Q: What surface does this 90-residue minibinder cover on its target, a DUF4376 domain-containing protein from Sphingomonadaceae?

Target: MMYLVFGCDPVGDRVLWEEDEVHGNTMSVSLPPDLVTDMLAWNEQMAGAVLATAEATSALARLNSDGANLAKRIAAAVPGGAKVRFLSE

Starting binder: SREEEVKRELRRVRSRLLAKLEGPSREGFEEEAELVERSALYILMRSFIRLMAEVEENPSPEVLDKAEKALEKLRKAEESLRESIRRAAQ

This is the structural model for those sequences.
Amino acid sequence: MMYLVFGCDPVGDRVLWEEDEVHGNTMSVSLPPDLVTDMLAWNEQMAGAVLATAEATSALARLNSDGANLAKRIAAAVPGGAKVRFLSE
Amino acid sequence: SREEEVKRELRRVRSRLLAKLEGPSREGFEEEAELVERSALYILMRSFIRLMAEVEENPSPEVLDKAEKALEKLRKAEESLRESIRRAAQ
């Protein structure tokens, strides 16, 4: 059982990491390519919404909902199981 | 060295972001705009802390390439954030 965190990385692509990682190192987890693509597409949109601030209120709500759903998909895709915490913004 | 130059620039960015997060509230800013700015700065700081850790652990050419791209993205992100905050404060 892995304990993972899924959240936005506005300057890179490190959107998934182990909750206990002291080094801040992002561990690679083997995930289906289409799921990885959706995770990175989400990251691009969320990064843009976060930096657009006052103009992004409804986009943030939708993107937080999408992120929570992606966290469920990630947890279901990890061999051996995972609990994935989504960091909403 | 390239590794040391990247590490130095990342530390400079971290210090700049931290100063903005710990600084006093700006006079004339609406409370909502200031809260949104601090949220964006926190997310950027979290990303840079993790990037710095990756460079410290594995300063490979690939990781250094990513770090340099992240520094350029930050430059653009800071300008975009500054303009967004300026519009929100009107």

A: Its second and third helices cover the target's loop from C8 to R14, a helical patch around V50 and L51, and nearby W17, H23 and E89. All structures and binding outcomes here are computed by prediction, not measured.

Q: Can the R46P/E54Y/K66A variant out-bind the starting design?

A: No, it is predicted to fall short. Binder R46 bonds to the backbone of target C8 and pairs with E89, binder E54 pairs with target R14, and K66 has no steady partner. The variant cannot be placed reliably, but losing two salt bridges and putting proline in a helix are plausible causes.

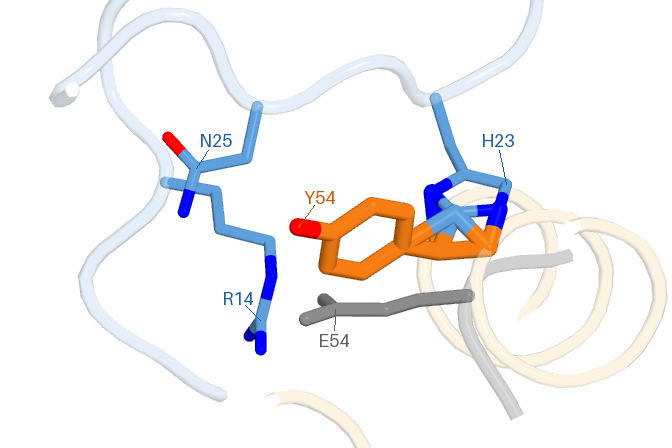
E54Y near target R14, H23 and N25, with the old side chain gray, the new one orange and target residues blue. Only one of the repeated predictions is pictured each time, with dashes for its possible hydrogen bonds; some don't hold up in repeat predictions, and the text doesn't count them.

Q: Would R50L/E54D/K73G likely compromise the binder's hold?

A: Yes, severely in the prediction. Binder R50 bonds to target R14's backbone and rests against W17, while binder K73 lies on target V11. No dependable arrangement emerges. Leucine cannot make that bond, aspartate shortens the reach to R14 and glycine offers no side chain, so all three are suspects.

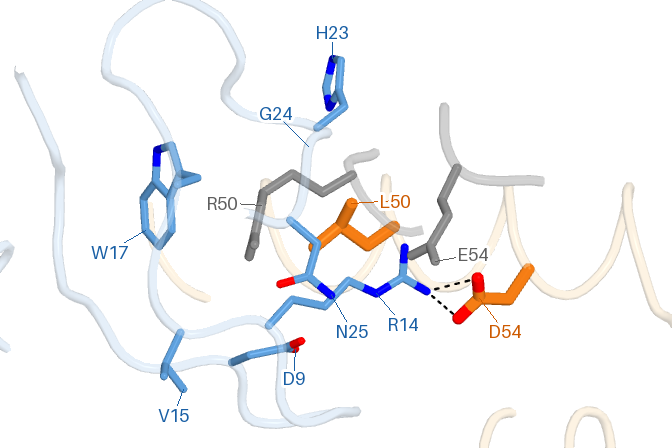
R50L and E54D with target residues including R14, W17 and H23.

Q: Can S47L be regarded as beneficial for engaging the target?

A: No, it is predicted to be very detrimental. Binder S47 hydrogen-bonds to target D9. The new geometry is uncertain, but leucine lacks the hydroxyl and probably crowds the loop.

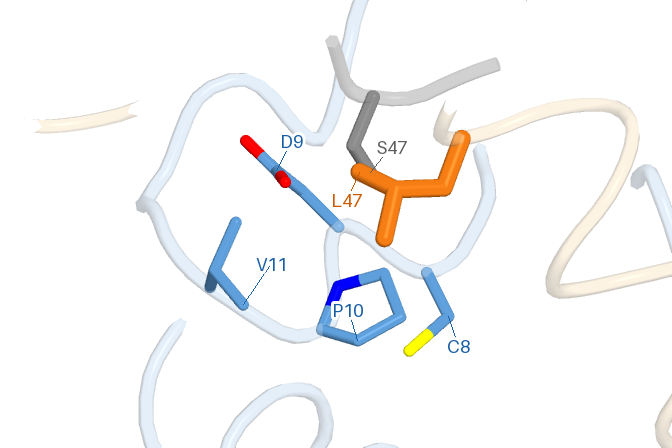
S47L beside target C8, D9, P10 and V11.

Q: Tell me what A40G/A53R does to affinity.

A: It lowers predicted affinity. Binder A40 grazes target V50, and binder A53 sits against target H23. With no trustworthy placement, the cause could be glycine loosening the helix, arginine crowding H23, or both.

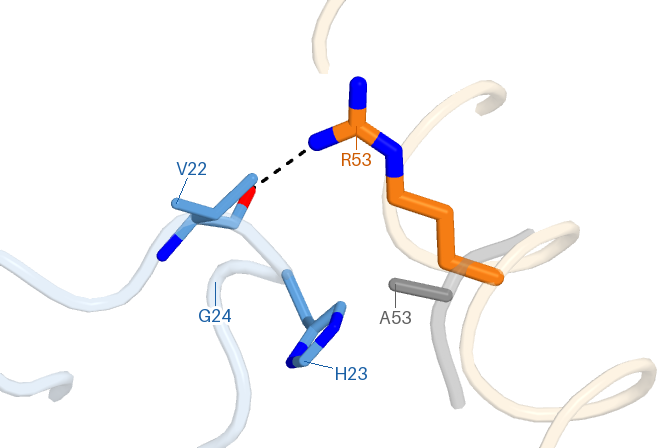
A53R beside target V22, H23 and G24.

Q: Can E57Q out-bind the starting design?

A: No, the prediction is a tie. Glutamine turns a glancing contact with target H23 into a hydrogen bond, while binder S84 loses its packing against target T53. An extra bond need not bring a net gain.

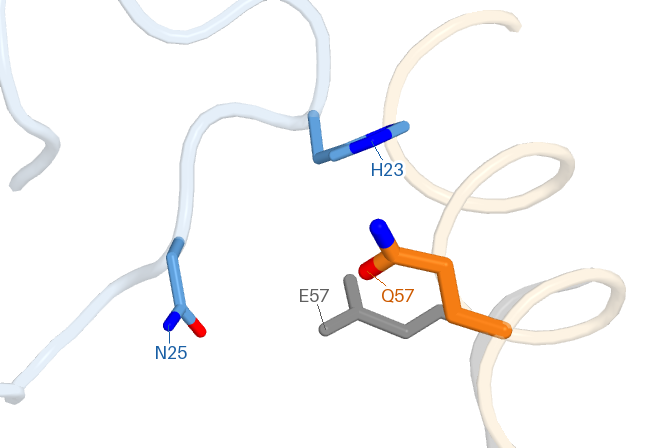
E57Q near target H23 and N25.

Q: Would S47D/S84P likely weaken the hold?

A: Yes, the modelled hold is far weaker, with no clear binding arrangement. Aspartate replaces target D9's hydrogen-bond partner with a like charge. Proline may distort the third helix where binder S84 bonds to target L51's backbone. Their shares cannot be separated.

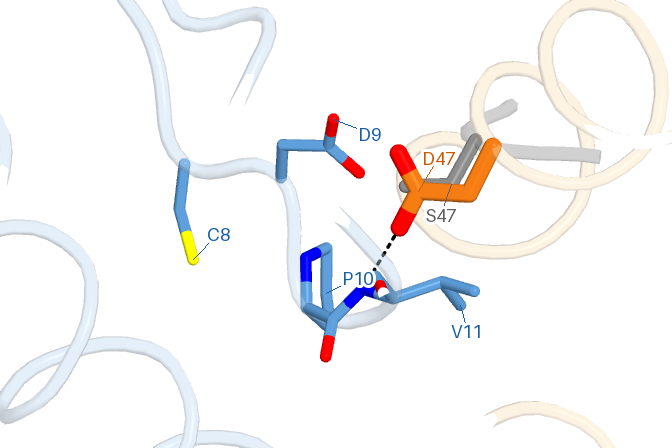
S47D beside target C8, D9, P10 and V11.

Q: Is A40K/E54A beneficial for engagement?

A: No, it is predicted to be detrimental. Alanine gives up the salt bridge to target R14, and lysine brings a long, charged chain toward nonpolar target V50. Either might matter, but the new contacts are unresolved.

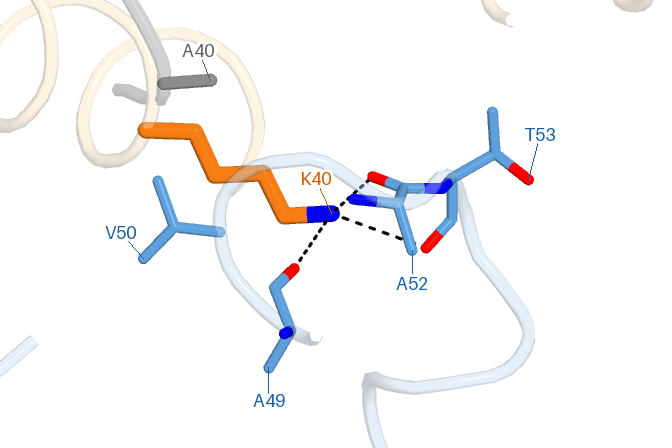
A40K near target A49, V50, A52 and T53.

Q: What does E57K/I85L/R87Y do to affinity?

A: It leaves predicted affinity about unchanged. Binder positions 57 and 87 lose faint contacts with target H23 and E55, and position 85 still just brushes target T53. These positions seem peripheral.

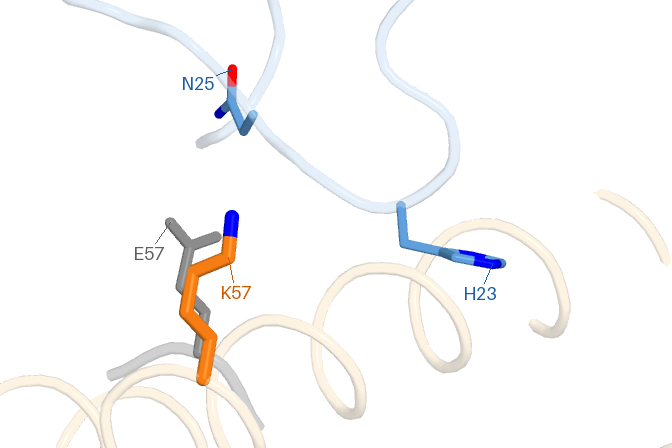
E57K near target H23 and N25.

Q: Can K66E out-bind the starting design?

A: Yes, it is predicted to, and becomes the current lead. Lysine has no steady partner, whereas glutamate forms a salt bridge with target R14. That attraction apparently outweighs the like charge of nearby target D13.

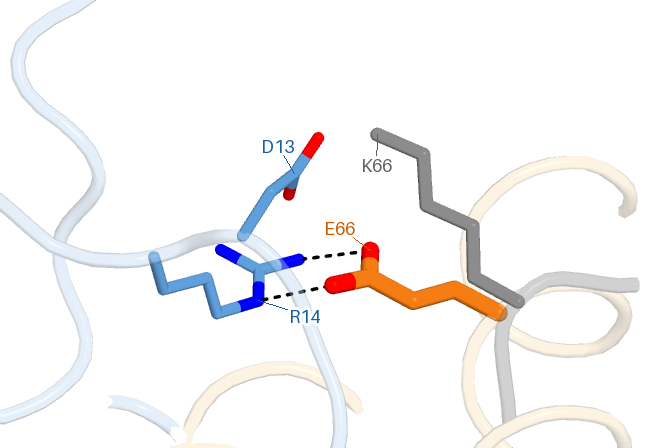
K66E beside target D13 and R14.

Q: Would E34D likely compromise the current lead's hold?

A: Unlikely; the predicted hold stays about the same. Neither acid, on the second helix, makes steady contact with the target, so the mutation is not carried forward.

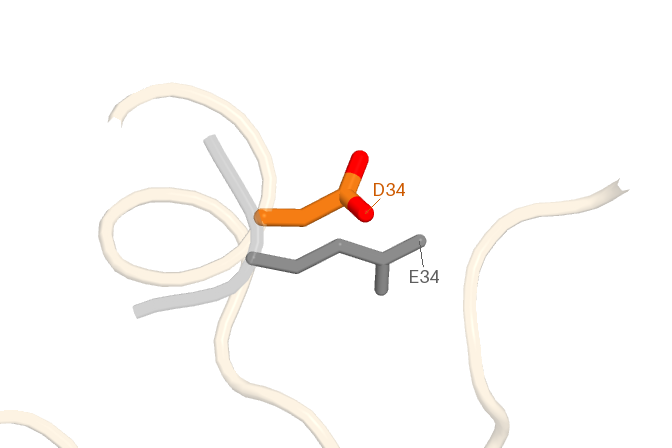
E34D, with no target residue close enough to draw.

Q: Can A40N/Y42R/E54T be regarded as beneficial?

A: Yes, the predicted benefit is large, making this the current lead. Binder N40 settles against target V50, which alanine only grazes. Binder R42 pairs with target E89, where tyrosine has no steady partner. T54 rests on target R14; E54 only skims it in the previous lead, where E66 supplies the salt bridge.

Elsewhere, binder L44 gains target L51 and binder K73 bonds to target P10's backbone, while binder S84 lets go of L51 and A52. This variant alone cannot apportion the credit.

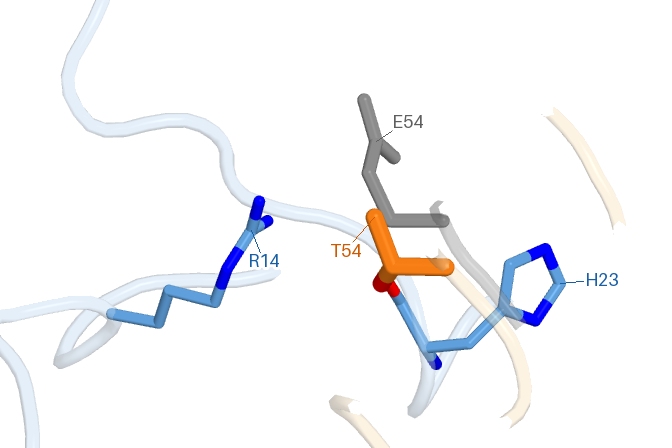
E54T beside target R14 and H23.

Q: Tell me what L44I/S84R does to affinity.

A: It raises predicted affinity, and both mutations join the current lead. Binder I44 keeps leucine's contacts with target P10 and L51 and adds V50, suggesting that its branched shape suits this nonpolar patch. Position 84 goes from no steady contact to brushing target A52 and E55. Binder K73 also gains packing on P10, while T54 leaves R14. Neither mutation is assessed alone.

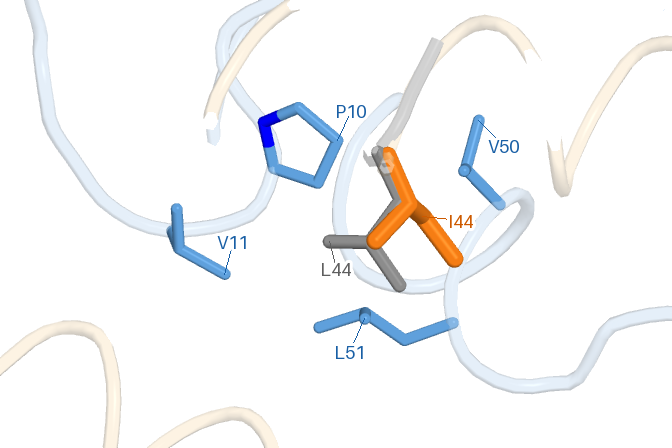
L44I among target P10, V11, V50 and L51.

Q: Can E57D/A70I/L74I out-bind the current lead?

A: No, it is predicted to fall far short. In the lead, binder E57 bonds to target H23, A70 fits against target V11, and L74 grazes target L51. The variant's position is unclear. A shorter acid may miss H23, and the isoleucines may crowd V11 or unsettle the third helix.

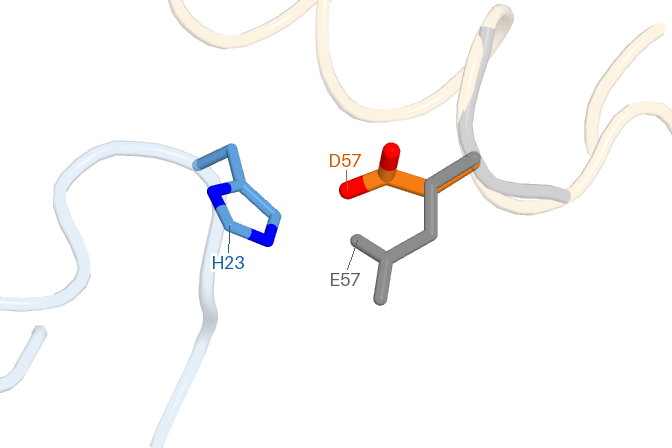
E57D near target H23, with the variant laid onto the earlier design's pose.

Q: Would S47T/F48P likely compromise the hold?

A: Yes, the predicted loss is large, with no reliable fit. Binder S47 bonds to target D9, and binder F48 covers target V11. Threonine keeps a hydroxyl but adds bulk, while proline removes the aromatic ring and may kink the helix, so threonine cannot be judged separately.

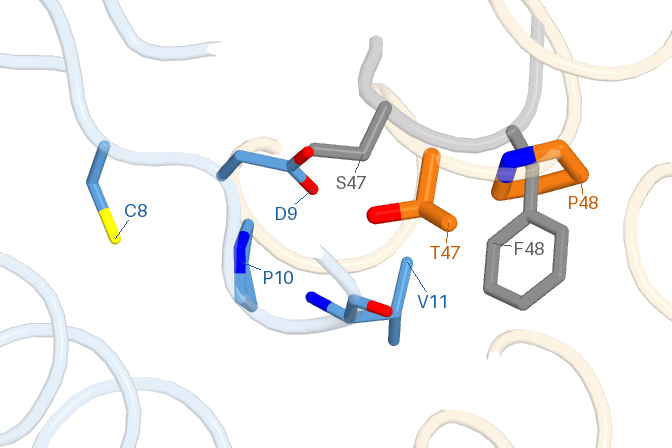
S47T and F48P by target C8, D9, P10 and V11, with the variant laid onto the earlier design's pose.

Q: Is I43P/A53I/K73R beneficial?

A: No, it is predicted to be strongly detrimental. Binder I43 touches target C8, P10, V50 and E89, binder A53 meets H23, and binder K73 fits among P10, V11 and L51. The replacements' contacts are uncertain. Proline at so central a position is an obvious suspect, though the two larger side chains may also fit poorly.

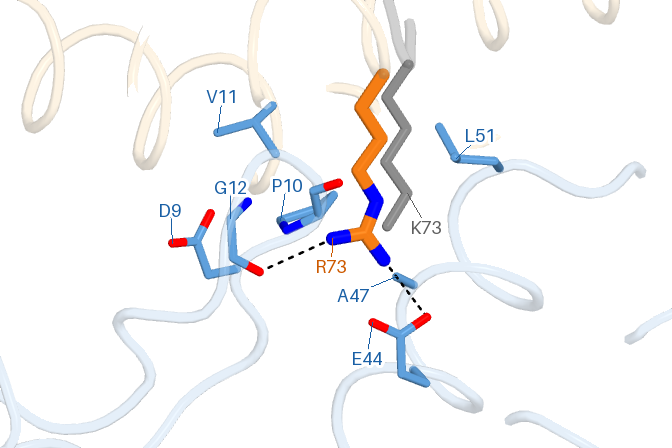
K73R with target residues including P10, V11 and L51.

Q: What does N40A do to affinity?

A: It lowers predicted affinity sharply. Alanine still touches target V50 but cannot make the hydrogen bond that asparagine now forms with target T53's backbone. Binder I43, R46 and K73 also lose contacts with target C8, E89 and P10 respectively, although binder V36 and R50 gain packing. This single reversion suggests that N40 helps seat the whole interface.

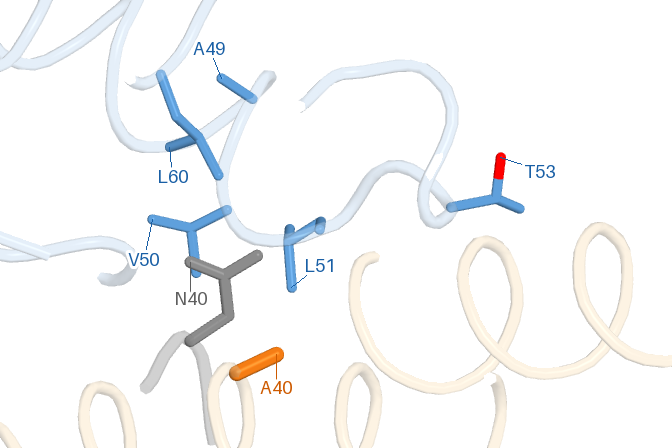
N40A among target A49, V50, L51, T53 and L60.

Q: Which design is best overall?

A: The one carrying A40N/Y42R/L44I/E54T/K66E/S84R. It is predicted to bind far better than the start, with a confidently modelled interface.

Final binder: SREEEVKRELRRVRSRLLAKLEGPSREGFEEEAELVERSNLRIIMRSFIRLMATVEENPSPEVLDEAEKALEKLRKAEESLRERIRRAAQ

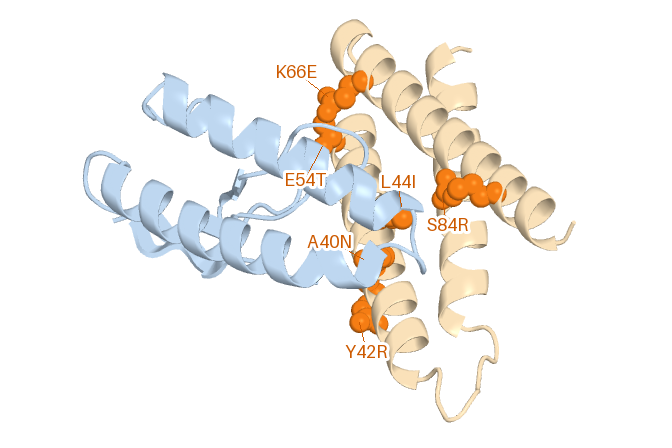
The final complex, with the target pale blue, the binder pale orange and side chains that differ from the start as orange spheres.

Q: What does this target want from a binder?

A: The predictions favor a nonpolar center, with binder I43, I44 and F48 covering target P10, V11, V50 and L51, beside small A70 and A77 and the long chain of K73. Around it they favor precise polar partners: asparagine at 40 for target T53's backbone, serine at 47 for target D9, and glutamate at 66 for target R14. Those three have support from single mutations.

The best design also pairs binder R42 with target E89, uses R46 and R50 for bonds to the target's backbone, and meets target H23 with A53, T54 and E57. The predictions disfavor leucine at 47 and alanine at 40. On the weaker evidence of combined mutations, they also argue against proline or glycine in the contacting helices, an acid facing D9, and extra bulk at 53 or 70.